The target is a DUF547 domain-containing protein from Bacteroidota.

Target sequence: MKNLLVLLLFVFPYLIKAQPSHEAFDMLLKKHVDTNGGVNYKAFKSDETPLNDYLVEMMIDPPTRDWSDHEKLAYWINVYNALTIQLVLKYYPIESIKDIGASIQIPFVNTPWDIECFEIEDGKELSLNNIEHGIIRKDFEEPRIHFALVCAAVSCPKLLNEAYDPARLDRQLTAQTKAFLANTSKNKISSDRLELSKLFNWYGGDFRKNGSLIDFLNPYTTVKIDANAKTSFLDYDWRLNEQ

Starting minibinder sequence: LDFDFDDDDDDDDERLRRAMFKMRVGFRALRSGYLSPAVEEEIRRGKARYQRRFGGDPRFRRFMRREARDQ

Predicted structure:
Amino acid sequence: MKNLLVLLLFVFPYLIKAQPSHEAFDMLLKKHVDTNGGVNYKAFKSDETPLNDYLVEMMIDPPTRDWSDHEKLAYWINVYNALTIQLVLKYYPIESIKDIGASIQIPFVNTPWDIECFEIEDGKELSLNNIEHGIIRKDFEEPRIHFALVCAAVSCPKLLNEAYDPARLDRQLTAQTKAFLANTSKNKISSDRLELSKLFNWYGGDFRKNGSLIDFLNPYTTVKIDANAKTSFLDYDWRLNEQ
Amino acid sequence: LDFDFDDDDDDDDERLRRAMFKMRVGFRALRSGYLSPAVEEEIRRGKARYQRRFGGDPRFRRFMRREARDQ
């Protein structure tokens, strides 16, 4: 005789919508991305089918009002990074993501990040720029997303070799922030001088909501940065983040 | 894939619009040729369920005819 608990578990899915799983993307990242964020794009191209499967699932099962902020944010970060990888794989081999599309590119008009690639309800299709600026930056007050959203470039924050998970999201974002600031090829930080990634210039307002840029940085660095430290910005290397 | 999800607050027009959206995504993905057989089968099962549920609605029939023509 089946007990009532077992019967309720089989009926319960119609009352509580299950969220889509990020496991397929997690497995692809573990397989093709090293601990430094270098991607084996050649091998990843052979696994393009499970990446496409994952993105279809994400389009069909979008976030609903019932989702927590961490669940929504993890979903959009994973979708953004999966779409970035998909775009690179579509044109691979390439030397840079910037080589995709027009030879003259105007920001927010015709760059690779403006290519519409993700269907939503209302008959609209989102670009990477729509997701980053229209959803993630608009709907979440979380400056650490800039160290999680990758642009497939050497100077970008490392691509995490696992999917973002709602339960671990804060720890994952903290680890990504610390790793980015500690990488001396991308940031050179001392007590009186900052040579920072251009990310801090491009998104400067996001880092100043609760104090100065230096106030934002200090919790994530091992060096105590003086309030009057001089700031400059390093050149940004757009070559593909390939192993 | 969640082709069967119904929100208690949805009206019939919202359910139909969501079904047509999911079918458009599914048909585009099937045409790509880059899906696993398992995901292709899930999309086909979703199509069969939505045809049973909405097949009497003229908006759904018009949508499905349009999608078949675009194949």

All structures and effects on binding here were computed, not measured, and may be mistaken.

The first step put glutamate in place of the binder's Arg24 and threonine in place of Val39. Predicted binding was reduced, so the starting design remained the parent, the best design so far. Arg24 had formed a salt bridge with the target's Glu119, and Val39 had rested against its Asp53. The variant could not be placed reliably on the target, but a glutamate facing Glu119 would plausibly turn attraction into repulsion.

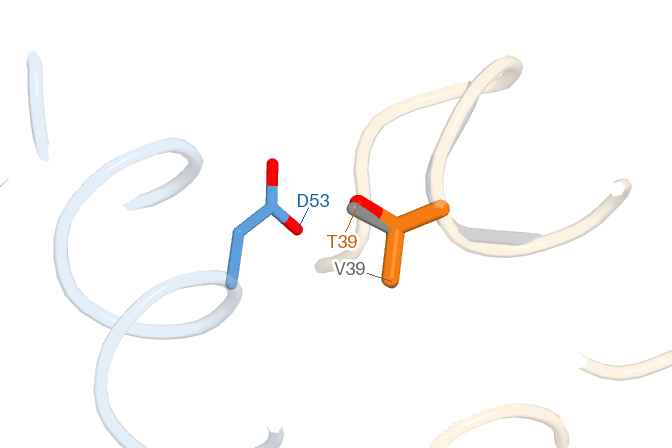
Threonine in place of Val39 near the target's Asp53, with the old side chain gray, the new one orange and the target blue. These views use one predicted model apiece and draw its polar contacts as dashes; the description keeps to bonds found in a majority of the models.

Next came lysine in place of Arg24 and asparagine in place of Ser36, a pair strongly disfavored by the calculation. In the parent, Ser36 sat in a loop and hydrogen-bonded to the target's Asp53 through both backbone and side chain. Lysine keeps the charge that paired Arg24 with the target's Glu119, and asparagine is still polar, so shape or reach may have mattered. With no trustworthy model of the complex, neither swap could be singled out.

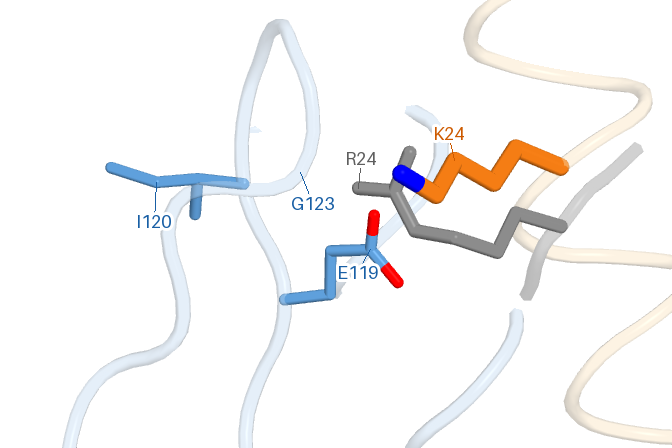
Lysine in place of Arg24, with the target's Glu119, Ile120 and Gly123.

With tyrosine in place of Arg18 and phenylalanine in place of Ala29, both in the first helix, the design ranked far lower. Arg18 had paired with the target's Glu121, while Ala29 had nestled against its Val56. The new binding arrangement was uncertain, though losing a charge and forcing a ring into a methyl group's space are both possible costs.

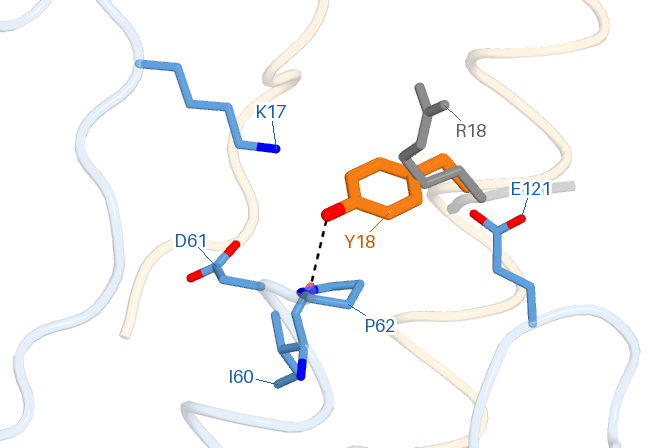
Tyrosine in place of Arg18, with target residues including Ile60, Asp61 and Glu121.

Threonine in place of Phe5 and valine in place of Lys22 came out far behind in the prediction. Phe5, in the opening loop, had leaned on the target's Lys17, and Lys22, in the first helix, on its Ile60. The shorter, branched replacements may not have reached these partners, but no dependable complex emerged to check this.

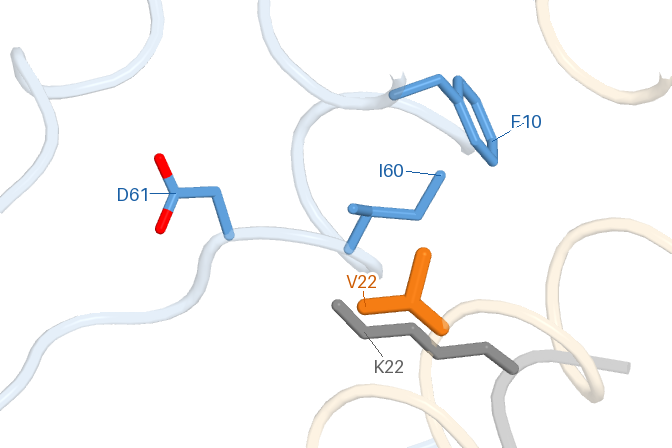
Valine in place of Lys22, with the target's Phe10, Ile60 and Asp61.

The following step put isoleucine in place of Tyr34. Predicted binding was improved, and this design became the parent. In the loop after the first helix, tyrosine had only grazed the target's Thr49 and Asn52. Isoleucine packed against those residues and Glu48, and its backbone hydrogen-bonded to Asn52, although the binder's Leu35 lost its own contact there. The more compact hydrophobic side chain probably let the loop settle against the target's helix.

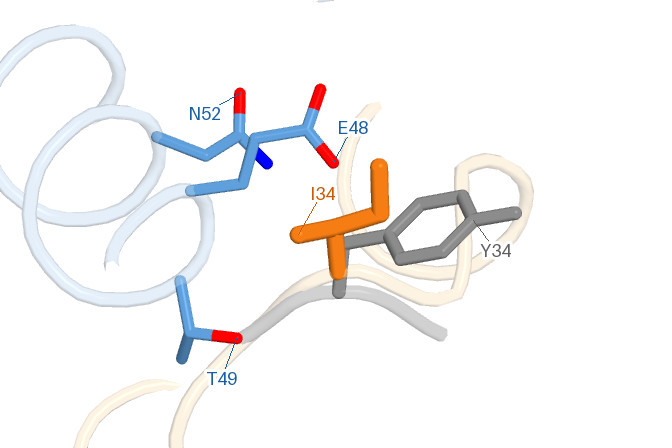
Isoleucine in place of Tyr34, with the target's Glu48, Thr49 and Asn52.

Threonine in place of Asp11, together with histidine in place of Phe21, was favored by the calculation, and both swaps were carried forward. Position 11 had no lasting contact either way. His21, in the first helix, preserved the old ring's packing against the target's Glu119, Ile120 and Glu121, and added hydrogen bonds to the target backbone at Met59 and Ile120. Phenylalanine has no ring nitrogens to form such bonds, which makes histidine the likelier contributor, though it was not tested alone. Among other shifts, the binder's Lys22 gained a salt bridge to the target's Asp61, while Arg18 lost its bridge to Glu121.

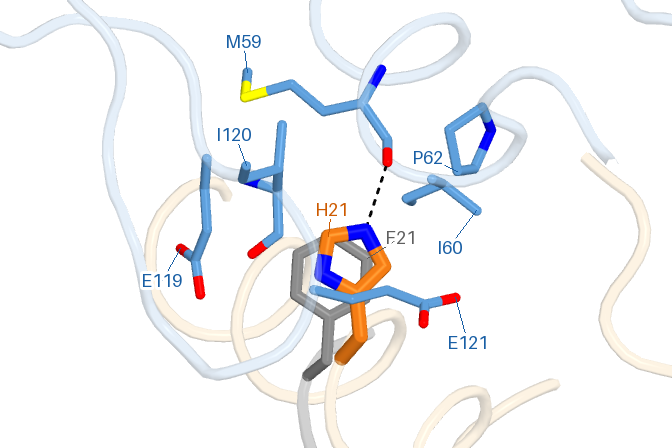
Histidine in place of Phe21, with target residues including Met59, Glu119, Ile120 and Glu121.

Then came tyrosine in place of His21 and phenylalanine in place of Ile34. This design ranked lower than the parent. Tyr21 hydrogen-bonded to the target backbone at Met59 and Glu119, but no longer at Ile120. Phe34 kept the backbone bond to the target's Asn52 and lost the packing, echoing the loose fit of the original tyrosine. The binder's Arg18 regained its salt bridge as Arg17 lost one to the target's Asp122. Either larger side chain may have been a poorer fit.

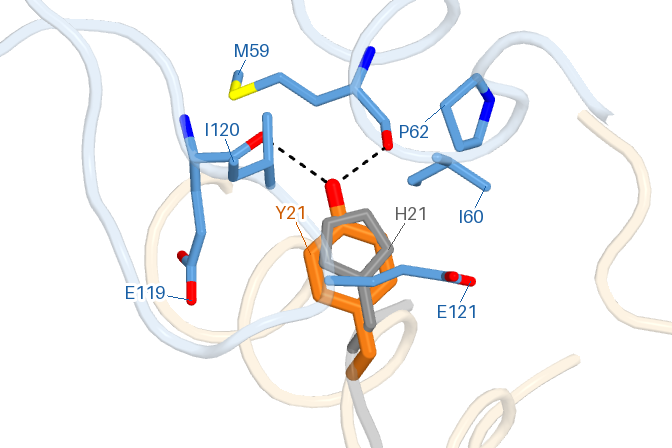
Tyrosine in place of His21, with target residues including Met59, Glu119 and Ile120.

Alanine in place of Ser36, on its own, was expected to hurt a great deal. The backbone hydrogen bond to the target's Asp53 survived, but the side-chain bond disappeared with the hydroxyl. The binder's neighboring Leu35 also came away from the target's Asn52 and Val56, and Arg17 lost its salt bridge, while Phe5 and Ile34 picked up some packing. A hydroxyl is a good donor to a carboxylate, and this one appeared to anchor the loop.

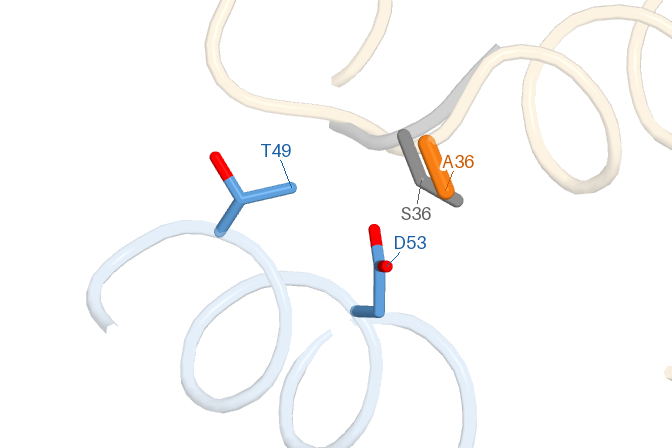
Alanine in place of Ser36, with the target's Thr49 and Asp53.

When lysine went in place of His21 and leucine in place of Ile34, predicted binding was sharply reduced. Lys21 still bonded to the backbone of the target's Met59, but lost the bond to Ile120 and traded packing on Glu119 for Asp122. Leu34 merely brushed the target's Thr49 and Asn52, without the backbone bond. Leucine and isoleucine are the same size, so the position of the branch may matter here, although the two swaps' effects could not be separated.

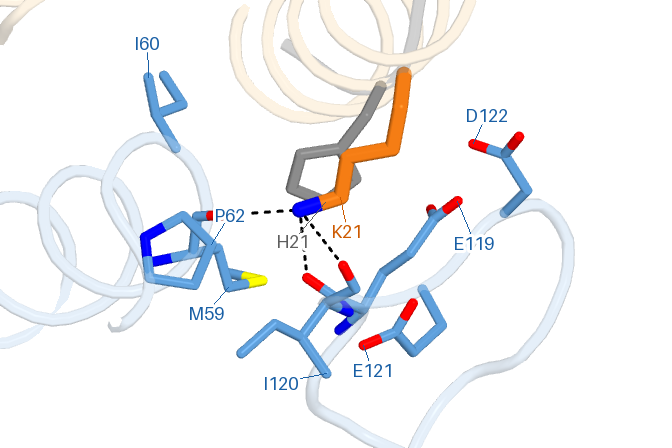
Lysine in place of His21, with target residues including Met59 and Glu119 through Asp122.

In the opening loop, leucine in place of Phe3 and asparagine in place of Asp7 came out behind in the prediction. Phe3's faint contact with the target's Ile60 vanished, and position 7 went from skimming the target's Lys17 to skimming its Asp66. The binder also shifted on the target. Such marginal contacts do little to explain the loss.

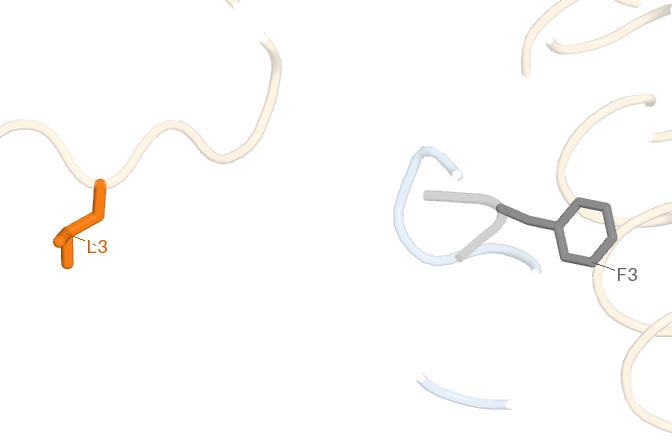
Leucine in place of Phe3, with the old binder overlaid on the new pose and no target residue near enough to draw.

Valine in place of Ile34 was combined with asparagine in place of Ser36, and the design ranked far lower. The parent's residues had held the target's Asn52 and Asp53, whereas the variant found no convincing position on the target. Every replacement of Ser36 so far had accompanied a large drop, suggesting that a longer amide cannot stand in for its hydroxyl. Valine may have contributed too.

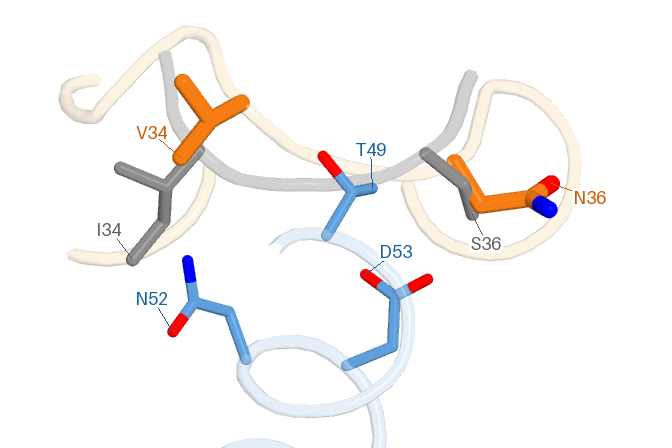
Asparagine in place of Ser36 and valine in place of Ile34, with the target's Thr49, Asn52 and Asp53.

Asparagine in place of Asp2 and lysine in place of Arg18 were together expected to help, and this design took over as parent. Asp2 had hardly touched the target's Asp61, but Asn2 formed a backbone hydrogen bond to it. Removing a negative charge beside another may have let the loop approach. Lys18 stayed at the fringe, near the target's Thr64 and Glu121, and its share of the gain is unknown. The binder also gave up Arg17's salt bridge and Leu35's contact with the target's Asn52.

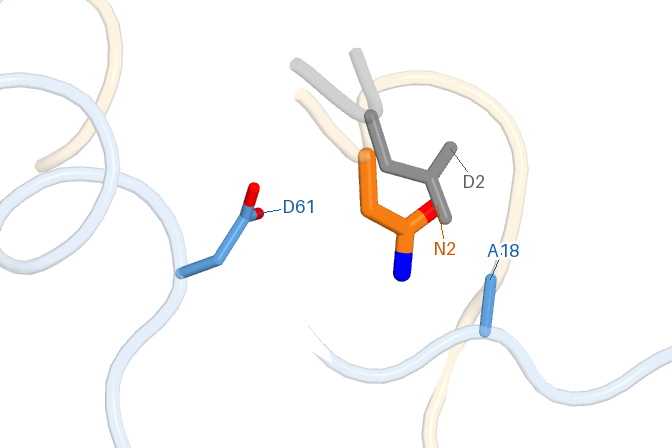
Asparagine in place of Asp2, with the target's Ala18 and Asp61.

Methionine in place of Leu1, paired with lysine in place of His21, was heavily disfavored by the calculation. Met1 lay against the target's Glu57 and Ile60 just as leucine had. This time Lys21 kept the hydrogen bonds to the target backbone at Met59 and Ile120, yet it again lost the packing against Glu119. Both lysine variants thus hint that a flexible chain cannot replace the flat ring, even with a charge that should suit these acidic surroundings.

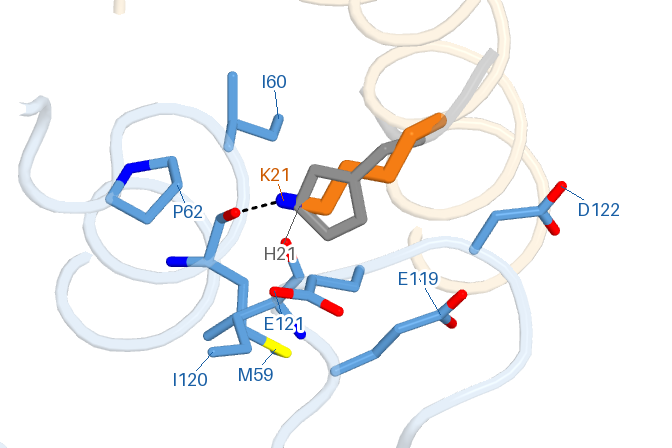
Lysine in place of His21, with target residues including Met59, Glu119 and Ile120.

With leucine in place of Phe3 and glutamate in place of Met20, predicted binding was reduced. Leu3 packed against the target's Ile60, as Phe3 did in this parent, and position 20 stayed out of steady contact. The binder's Asp7 even gained a salt bridge to the target's Lys17. The contacts leave the result unexplained, though both designs carrying Leu3 fell behind.

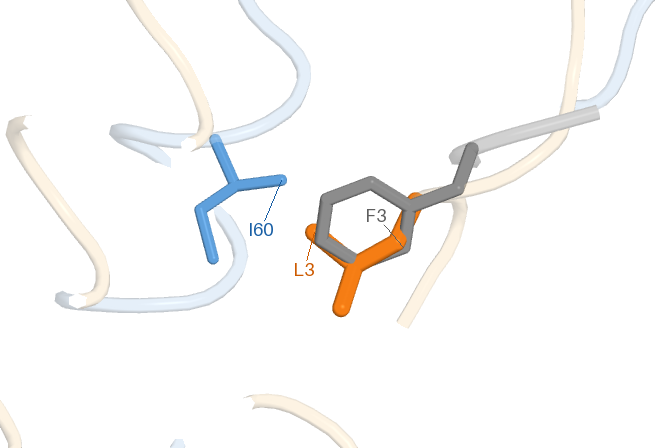
Leucine in place of Phe3, with the target's Ile60.

The next step placed leucine in place of Arg17 and histidine in place of Arg28, and it came out behind in the prediction. Arg17 had only a glancing contact with the target's Asp122 to lose. Arg28, however, had formed salt bridges with the target's Glu119 and Glu125, and histidine managed only a hydrogen bond to Glu119. Being shorter and mostly uncharged, it was probably ill suited to spanning those carboxylates. The binder's Phe3 also slipped off the target's Ile60.

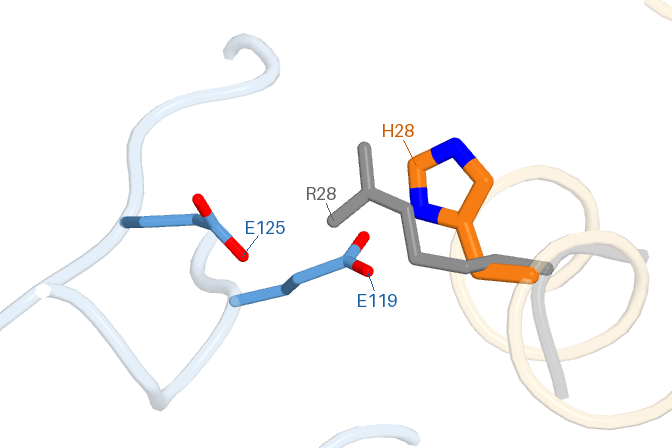
Histidine in place of Arg28, with the target's Glu119 and Glu125.

Isoleucine in place of Leu30 and leucine in place of Asp70 ranked higher, and both swaps were kept in the new parent. Neither position, in the first and third helices respectively, made steady contact with the target before or after. An effect on the binder's own fold is possible, but the interface offers no explanation.

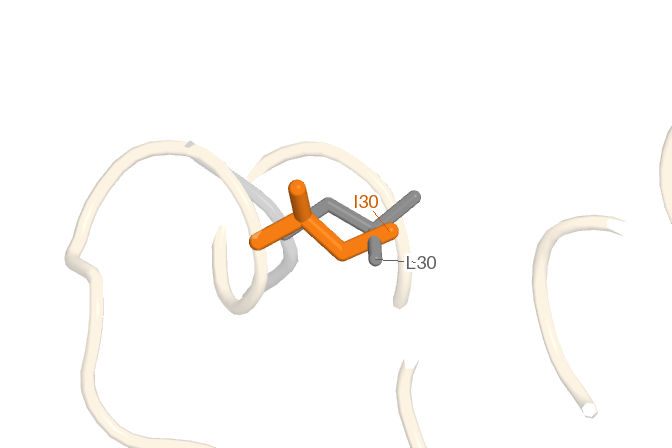
Isoleucine in place of Leu30, with no target residue close enough to show.

Lysine in place of Arg15 and alanine in place of Glu41 left predicted binding essentially unchanged, and the parent was retained. These positions, in the first and second helices, did not engage the target in either design. A salt bridge between the binder's Glu14 and the target's Arg65 was lost at no evident net cost.

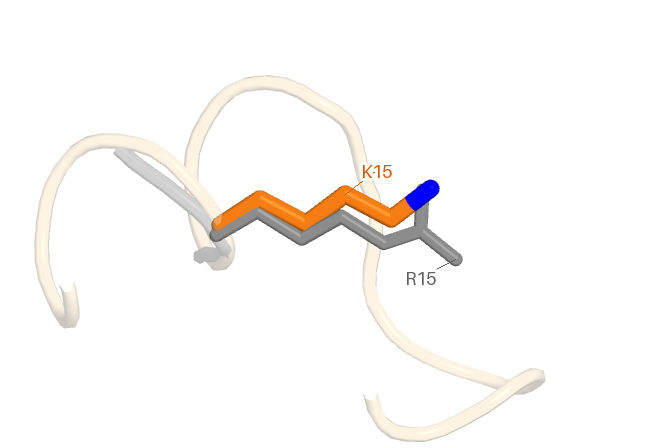
Lysine in place of Arg15, with no target residue within drawing range.

Leucine in place of Ala29 was expected to hurt, and it was not adopted. Like alanine, it packed against the target's Val56, and the binder's Leu35 regained contact with the target's Asn52. The extra bulk found no new partner of its own. Together with the earlier phenylalanine variant, this suggests a snug spot better suited to a small side chain.

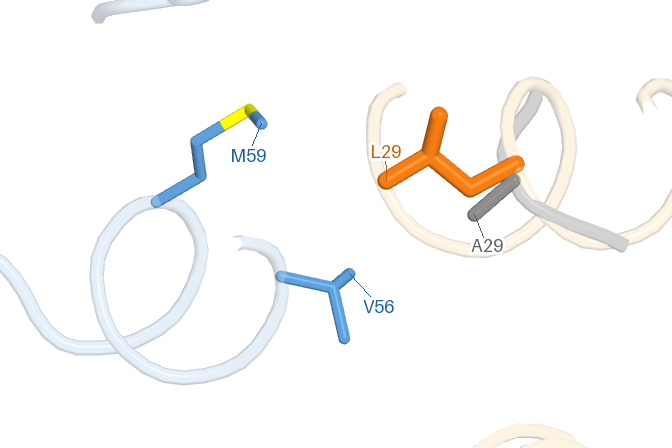
Leucine in place of Ala29, with the target's Val56 and Met59.

The best design overall carried Asn2, Thr11, Lys18, His21, Ile30, Ile34 and Leu70. It came out far ahead of the starting design in the prediction, with a confidently modelled interface.

Final sequence: LNFDFDDDDDTDDERLRKAMHKMRVGFRAIRSGILSPAVEEEIRRGKARYQRRFGGDPRFRRFMRREARLQ

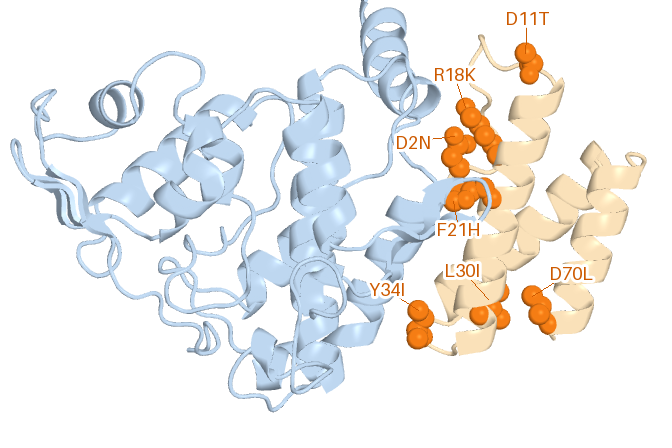
The whole final complex, with the target pale blue, the binder pale orange and the side chains that differ from the start as orange spheres.

Against this target, the predictions favor a binder helix that combines positive charge with close packing. Arginines at 24 and 28 met the target's Glu119, with Arg28 also reaching Glu125, and Lys22 paired with its Asp61. The binder's Val25 and a small Ala29 covered the target's hydrophobic Val56, Met59 and Ile60. At position 21, the preferred designs had histidine, a compact ring able both to pack and to hydrogen-bond to the target backbone.

In the loop after that helix, the calculation favors isoleucine at 34 against the target's Asn52 and serine at 36 bonded to its Asp53, each supported by a swap made alone. In the opening loop, it leans toward neutral asparagine at 2 and phenylalanine at 3. The clearest things to avoid are removing the Ser36 hydroxyl and enlarging Ala29. On the less direct evidence of paired swaps, the predictions also discourage lysine or tyrosine at 21, replacing Ile34, and giving up the arginine at 24 or 28.